Target, a C-type lectin domain-containing protein from Biomphalaria: MKALVCTVCLLLLSIAHSQQINCSWALNNFRKAYFKASSCFNSTTYLLSKEDIFYYPSFGQAMCALAGGYLAEINTKQELDYVKNFVASQGSGFWAVMLGGTDEVQEGKWVNRYSGTPVVPFWYRTEPDDTIHQQNCQCMFKPYSWELGDIACVYNSKQDVGFLCEVESVN

Starting design, an 81-residue minibinder: MTEKEKKVLKLLIMVAKAGASPEWEIRIEGNYLKIIYKKDKDTQAAIPLDDEEFEYLIEQLREEGYESLADKVAELLRRRP

The predicted pose of the binder on its target:
Amino acid sequence: MKALVCTVCLLLLSIAHSQQINCSWALNNFRKAYFKASSCFNSTTYLLSKEDIFYYPSFGQAMCALAGGYLAEINTKQELDYVKNFVASQGSGFWAVMLGGTDEVQEGKWVNRYSGTPVVPFWYRTEPDDTIHQQNCQCMFKPYSWELGDIACVYNSKQDVGFLCEVESVN
Amino acid sequence: MTEKEKKVLKLLIMVAKAGASPEWEIRIEGNYLKIIYKKDKDTQAAIPLDDEEFEYLIEQLREEGYESLADKVAELLRRRP
């Protein structure tokens, strides 16, 4: 019993212990390593990318997915006001923050990348103004007090554009 | 520590998360470490690493107890075209 059970039990306990810890702990460590987290708002937590991480804006969708969420999809005025205040409060060096809206499939037809629903048109006073199909990603702009606009989906070597995830809060 | 080592340490948790997640694939293509969502290949991270950075990543994965993942990354590095 003791020698054989200890060997098998230690192997089985090690496997079980690793599995339980990895699922919850790994996700929390990932979020803390790469993001500044908001408080909970209507069962949603927002994650703002950190300034010291180099990535392209298109990279943001993959990072959000690894964090258990997606690029944020702004569906109400209350949500817009909340995320504007959250982003402003972080004092980041970003001049733009990428969101989940895109018109890559058809110019002028903005859809939310994760849900597939139409983007609610909370655009800053100027309409999206890309007539040459080069600015197909929705973002928040610092010079416009974090109001919504469009930006190129791909940047080379710029670290002054961040991205915002939303994740559903549990508990 | 060097800037290369700092870069690799910042990636370590992302690589460990992707390696533990069956819905994600890790690939090495040229000088890029790629972390790809299997259900949607356009959802991917591509990080440029040189050989020194790849070797340090493998070492750090072993140091943190991710032996199987370290072996997988080492094999991917050897097989890259």

The site is a largely hydrophobic, helical surface. The binder's first helix meets target Phe30, Tyr34, Met63 and Leu66, along with Asp52 in a loop. Its strands and an adjoining loop cover target Phe59, Gln61, Ala62, Ala65 and Leu66. All structures and binding effects here are inferred by computation, not measured.

## Step 1: Lys10 and Gln44

With p.Lys10Gly/p.Gln44Glu, the design is far less likely to bind, by the model. Binder Lys10, in the first helix, originally makes a backbone hydrogen bond to target Tyr34 and hydrogen-bonds to the backbone of target Asp52. Binder Gln44 only grazes target Phe59 and Ala62. The variant cannot be placed reliably. Glycine may remove an anchor and loosen the helix, but neither swap is tested alone.

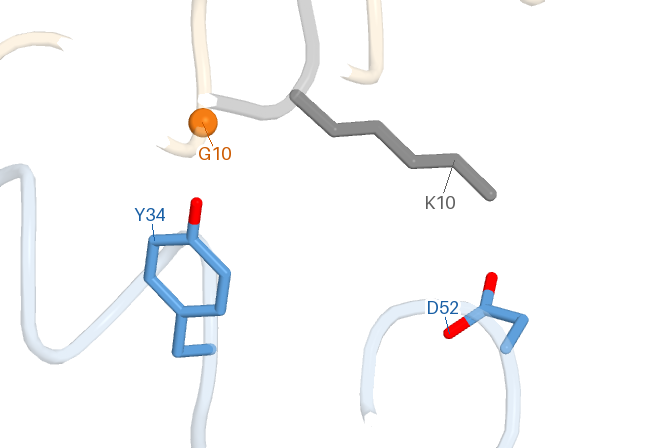
The p.Lys10Gly swap, with the old residue gray, the new one orange, and target Tyr34 and Asp52 blue. Each close-up shows one of several predicted models, with close polar atoms joined by dashes; only those that persist from model to model count as bonds in the text.

## Step 2: Lys17

The model finds p.Lys17Leu more likely to bind, and it becomes the running best. Lysine at this first-helix position rests against target Phe30 and Leu66; leucine keeps both and adds Ala26 and Leu27. A nonpolar side chain probably suits this greasy patch better than a charged one. The binder shifts, and its Met14 loses a backbone hydrogen bond to target Tyr34.

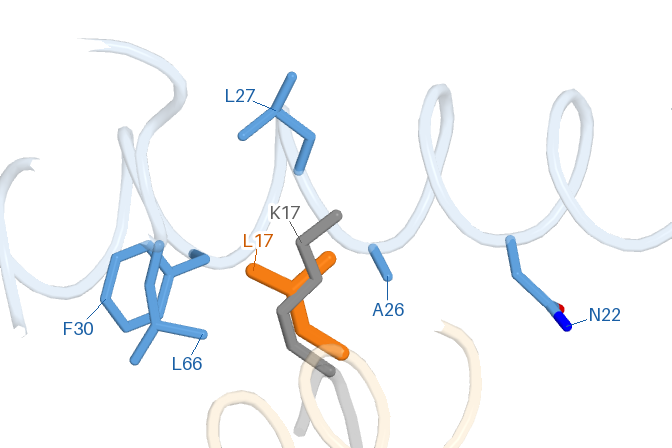
The p.Lys17Leu swap among target Ala26, Leu27, Phe30 and Leu66.

## Step 3: Leu11 and Ala45

After p.Leu11Phe/p.Ala45Arg, predicted binding is much less likely. Binder Leu11 had brushed target Tyr34, while Ala45, on the binder's third strand, sat against target Phe59. No dependable pose emerges. A long, charged arginine may fit poorly on this hydrophobic surface, although the phenylalanine could also contribute.

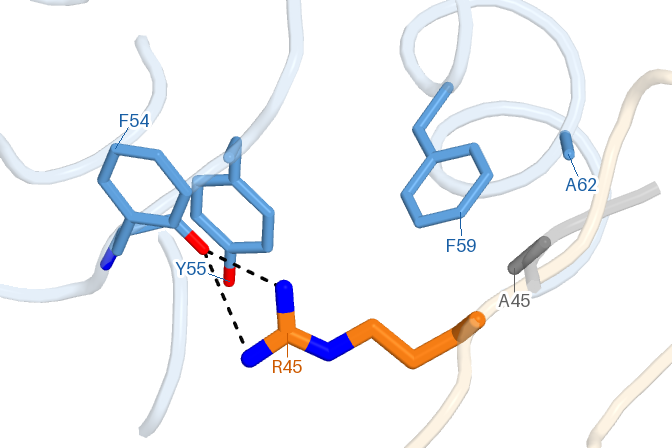
The p.Ala45Arg swap with target Phe54, Tyr55, Phe59 and Ala62.

## Step 4: Lys10 and Ile35

The pair p.Lys10Arg/p.Ile35Tyr is far less likely to bind in the model. In the running best, binder Lys10 forms a salt bridge with target Asp52. Arginine keeps the backbone hydrogen bond to target Tyr34 but loses that bridge, and the binder moves. Positive charge alone may therefore be insufficient. Binder position 35 has no stable target contact in either form, though tyrosine could disturb the fold around the second strand.

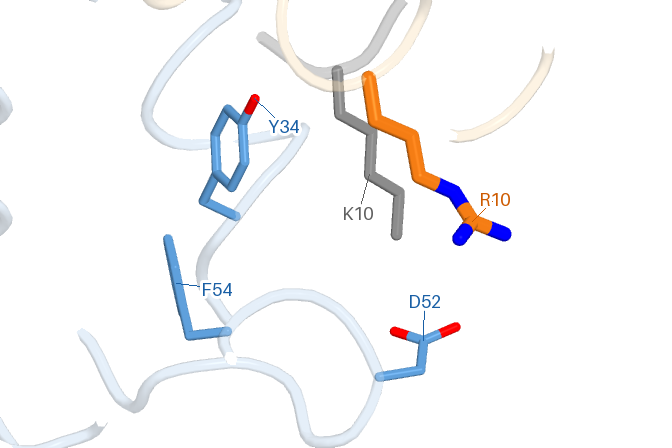
The p.Lys10Arg swap near target Tyr34, Asp52 and Phe54.

## Step 5: Thr43 and Gln44

Introducing p.Thr43Gly/p.Gln44Ala sharply lowers the computed likelihood of binding. Binder Thr43 had lain against target Gln61 and Ala62, while neighbouring Gln44 made only marginal contact. The model cannot settle on a placement for the variant. Glycine plausibly costs the loop both packing and rigidity, but its effect is not separated from alanine's.

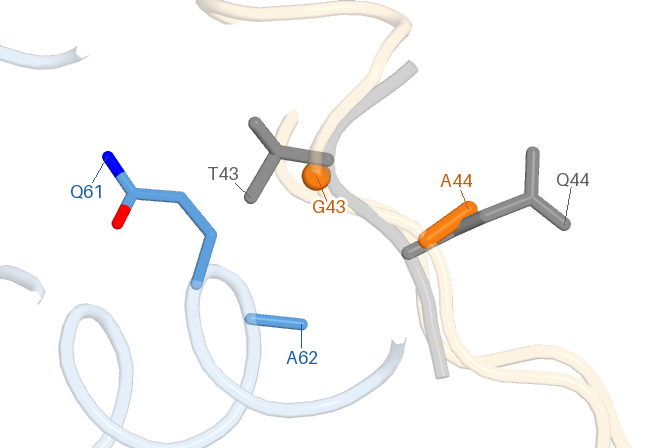
The p.Thr43Gly/p.Gln44Ala variant laid onto the earlier pose, beside target Gln61 and Ala62.

## Step 6: Leu17 and Ala20

By the model, p.Leu17Ile/p.Ala20Gln is less likely to bind. Binder Ile17 retains target Phe30 but gives up Ala26, Leu27 and Leu66, and binder Gln20 loses alanine's faint contact with target Asn22. Isoleucine branches closer to the backbone than leucine, so shape may matter here as well as hydrophobicity.

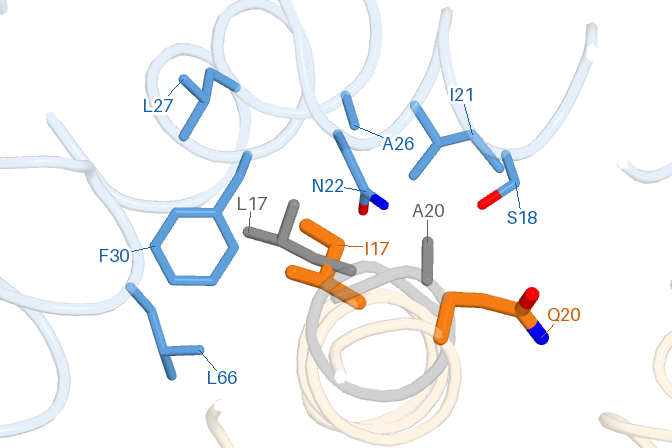
The p.Leu17Ile/p.Ala20Gln swaps with target Asn22, Ala26, Leu27, Phe30 and Leu66.

## Step 7: Lys7 and Ile13

A design carrying p.Lys7Arg/p.Ile13Pro is predicted more likely to bind, and both swaps are kept. Binder Arg7 leans on target Phe54, which lysine only skimmed. Binder position 13 keeps target Phe30 and trades Asn29 for Ala33 and Tyr34. The pose changes, and binder Met14 regains its backbone hydrogen bond to target Tyr34. Proline usually strains a helix, but here it may help reseat it; either swap could account for the gain.

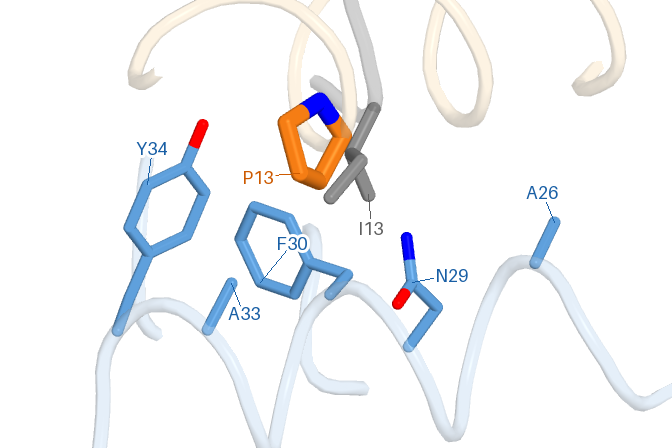
The p.Ile13Pro swap beside target Asn29, Phe30, Ala33 and Tyr34.

## Step 8: Ala46

The swap p.Ala46Trp leaves the modelled likelihood of binding about the same and is not retained. Tryptophan turns a glancing contact between the third strand and target Phe59 into closer packing. Meanwhile, binder Met14 loses its backbone hydrogen bond to target Tyr34, so the changes may cancel.

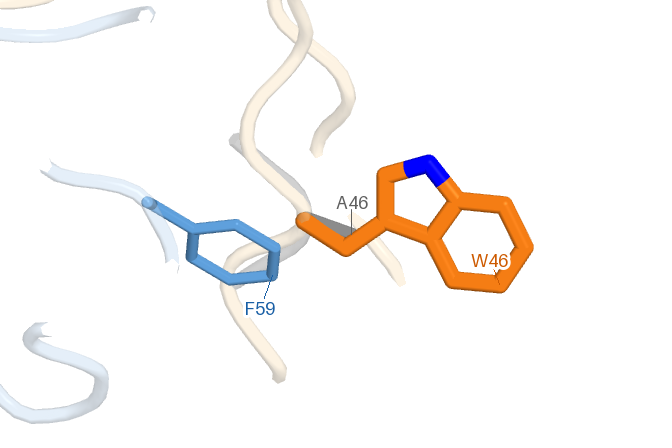
The p.Ala46Trp swap near target Phe59, with the old binder laid onto the new pose.

## Step 9: Pro22 and Thr43

With p.Pro22Arg/p.Thr43Ile, binding becomes more likely by the model, giving a new running best. Binder loop position 22 holds no lasting target contact before or after. Binder Ile43 meets target Gln61 and Ala62, just as threonine did. Its more hydrophobic side chain may fit better, but the unchanged contacts do not explain the gain.

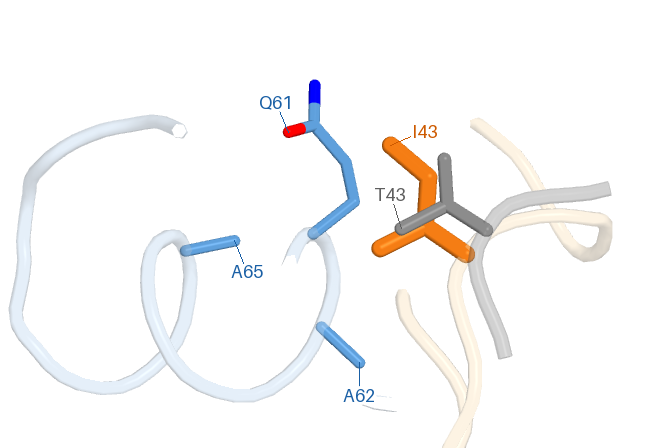
The p.Thr43Ile swap with target Gln61, Ala62 and Ala65.

## Step 10: Gly19 and Ala45

The model judges p.Gly19Ala/p.Ala45Ile more likely to bind, and the pair carries forward. Where binder Ala45 reached only target Phe59, isoleucine also reaches Ala62 and Met63, plausibly filling hydrophobic space. Binder Ala19, like glycine, has no consistent target contact but may steady the first helix. Elsewhere, binder Pro13 gains packing with target Phe30, and binder Ala20 with target Cys23. Target Tyr34 loses its packing with binder Pro13 and its hydrogen bond with binder Met14.

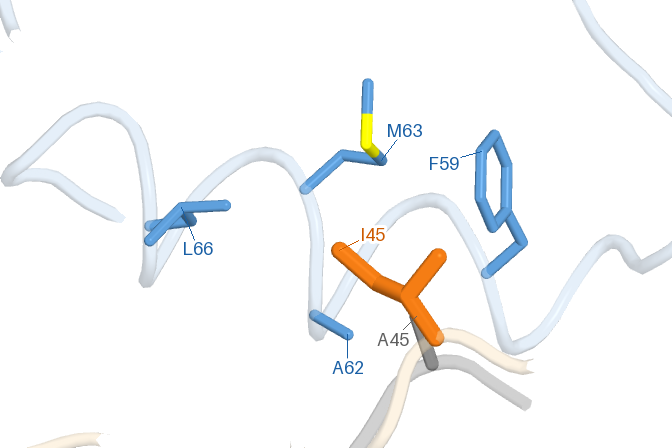
The p.Ala45Ile swap among target Phe59, Ala62, Met63 and Leu66.

## Step 11: Ser21

Predicted binding is about as likely with p.Ser21Leu as without, so serine stays. This loop position goes from no persistent contact to brushing target Leu66, while binder Ala20 loses its packing against target Cys23. The added hydrophobic surface seems too peripheral to help.

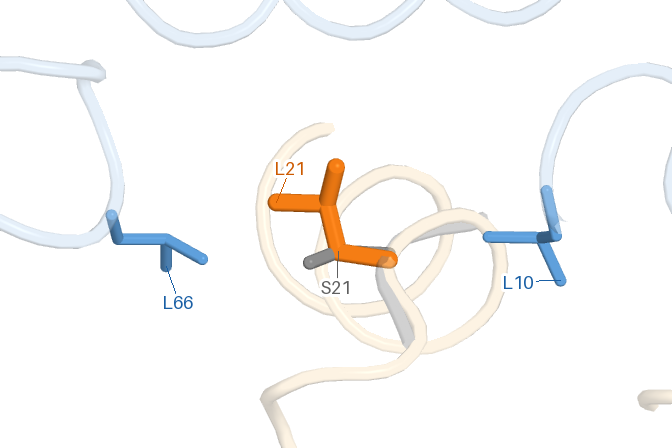
The p.Ser21Leu swap with target Leu10 and Leu66, the old binder laid onto the new pose.

## Step 12: Ala16 and Ser68

The pair p.Ala16Val/p.Ser68Glu makes little difference to the computed likelihood of binding and is set aside. Binder Ala16 lightly touched target Ala26, whereas valine rests on target Ile21. Position 68, in the binder's third helix, stays out of the interface. The new packing brings no evident net benefit.

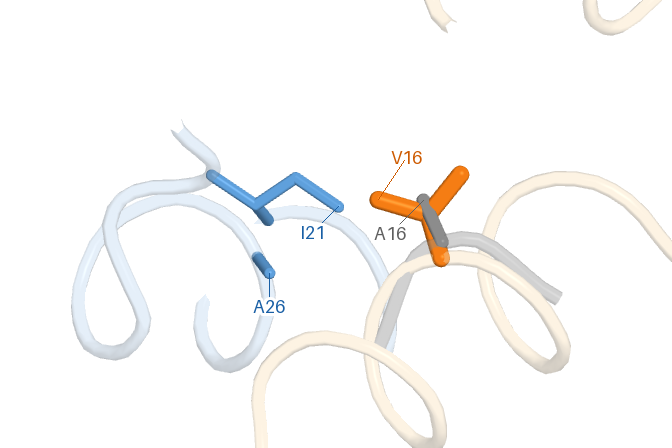
The p.Ala16Val swap near target Ile21 and Ala26.

## Step 13: Glu23

By the model, p.Glu23Ser is about as likely to bind as the running best, which stands. Neither side chain engages the target steadily, suggesting that charge at this loop position matters little.

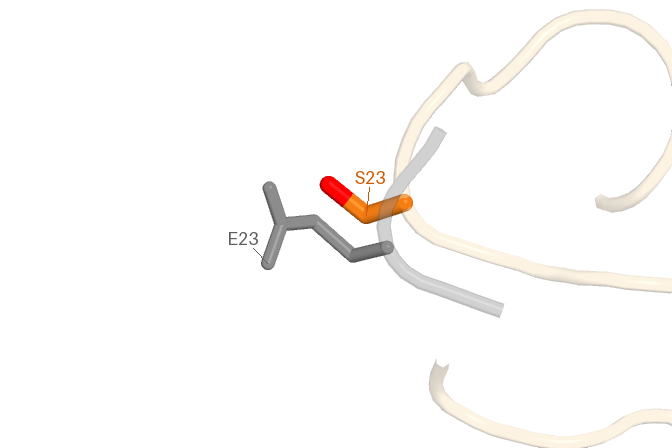
The p.Glu23Ser swap, with no target residue close enough to draw.

## Step 14: Ala46

With p.Ala46Thr, the predicted chance of binding is essentially unchanged, and alanine remains. Its faint contact with target Tyr56 disappears in the variant, while binder Ile45 picks up target Leu66. Together with the tryptophan result, this suggests that position 46 is tolerant.

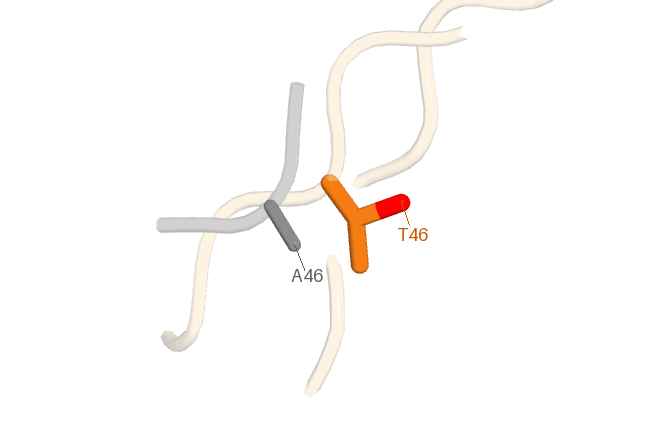
The p.Ala46Thr swap, with no target residue near enough to show.

## Step 15: Ala18

The swap p.Ala18Trp makes the design far less likely to bind, by the model, and is dropped. Binder Ala18 just reaches target Leu66, yet the much larger tryptophan makes no stable target contact. So small a loss hardly explains the result; the bulky ring may instead disrupt how the first helix sits within the binder.

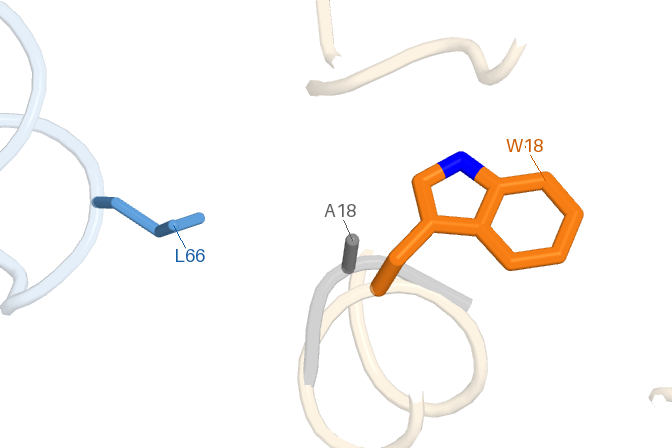
The p.Ala18Trp swap near target Leu66.

## The resulting design

The overall best comes from step 10 and is far more likely to bind than the start, by the model, with a confidently predicted interface. It carries p.Lys7Arg/p.Ile13Pro/p.Lys17Leu/p.Gly19Ala/p.Pro22Arg/p.Thr43Ile/p.Ala45Ile.

Final sequence: MTEKEKRVLKLLPMVALAAASREWEIRIEGNYLKIIYKKDKDIQIAIPLDDEEFEYLIEQLREEGYESLADKVAELLRRRP

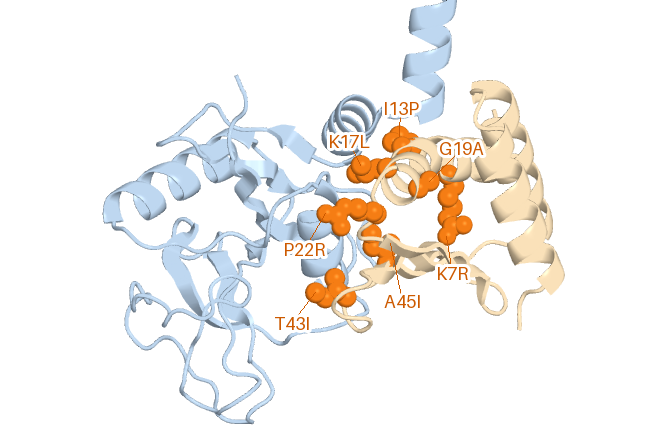
The final complex, with the target pale blue, the binder pale orange, and side chains that differ from the start as orange spheres.

## What this target wants

The predictions favor a well-fitted hydrophobic face with a polar anchor. On the binder's first helix, Leu17 has the clearest support, as the only gain from a single swap; it spans target Ala26, Leu27, Phe30 and Leu66. Compact Pro13 and nonpolar Met14 on the same helix also meet target Phe30, and binder Ala20 covers target Cys23. Binder Lys10 supplies the anchor, with a salt bridge to target Asp52 and hydrogen bonds to Ala33 and Tyr34.

Against the target helix that includes Phe59 through Leu66, the predictions favor branched, nonpolar Ile43 and Ile45 on the binder, alongside its aromatic Trp24, which is never varied. Extra hydrophobic bulk at binder positions 16, 21 and 46 brings no clear predicted benefit.

The model disfavors tryptophan at binder position 18. It also argues against glycine or arginine at 10, isoleucine at 17, glycine at 43 and arginine at 45, although each of these appears only alongside a second swap that may share the blame.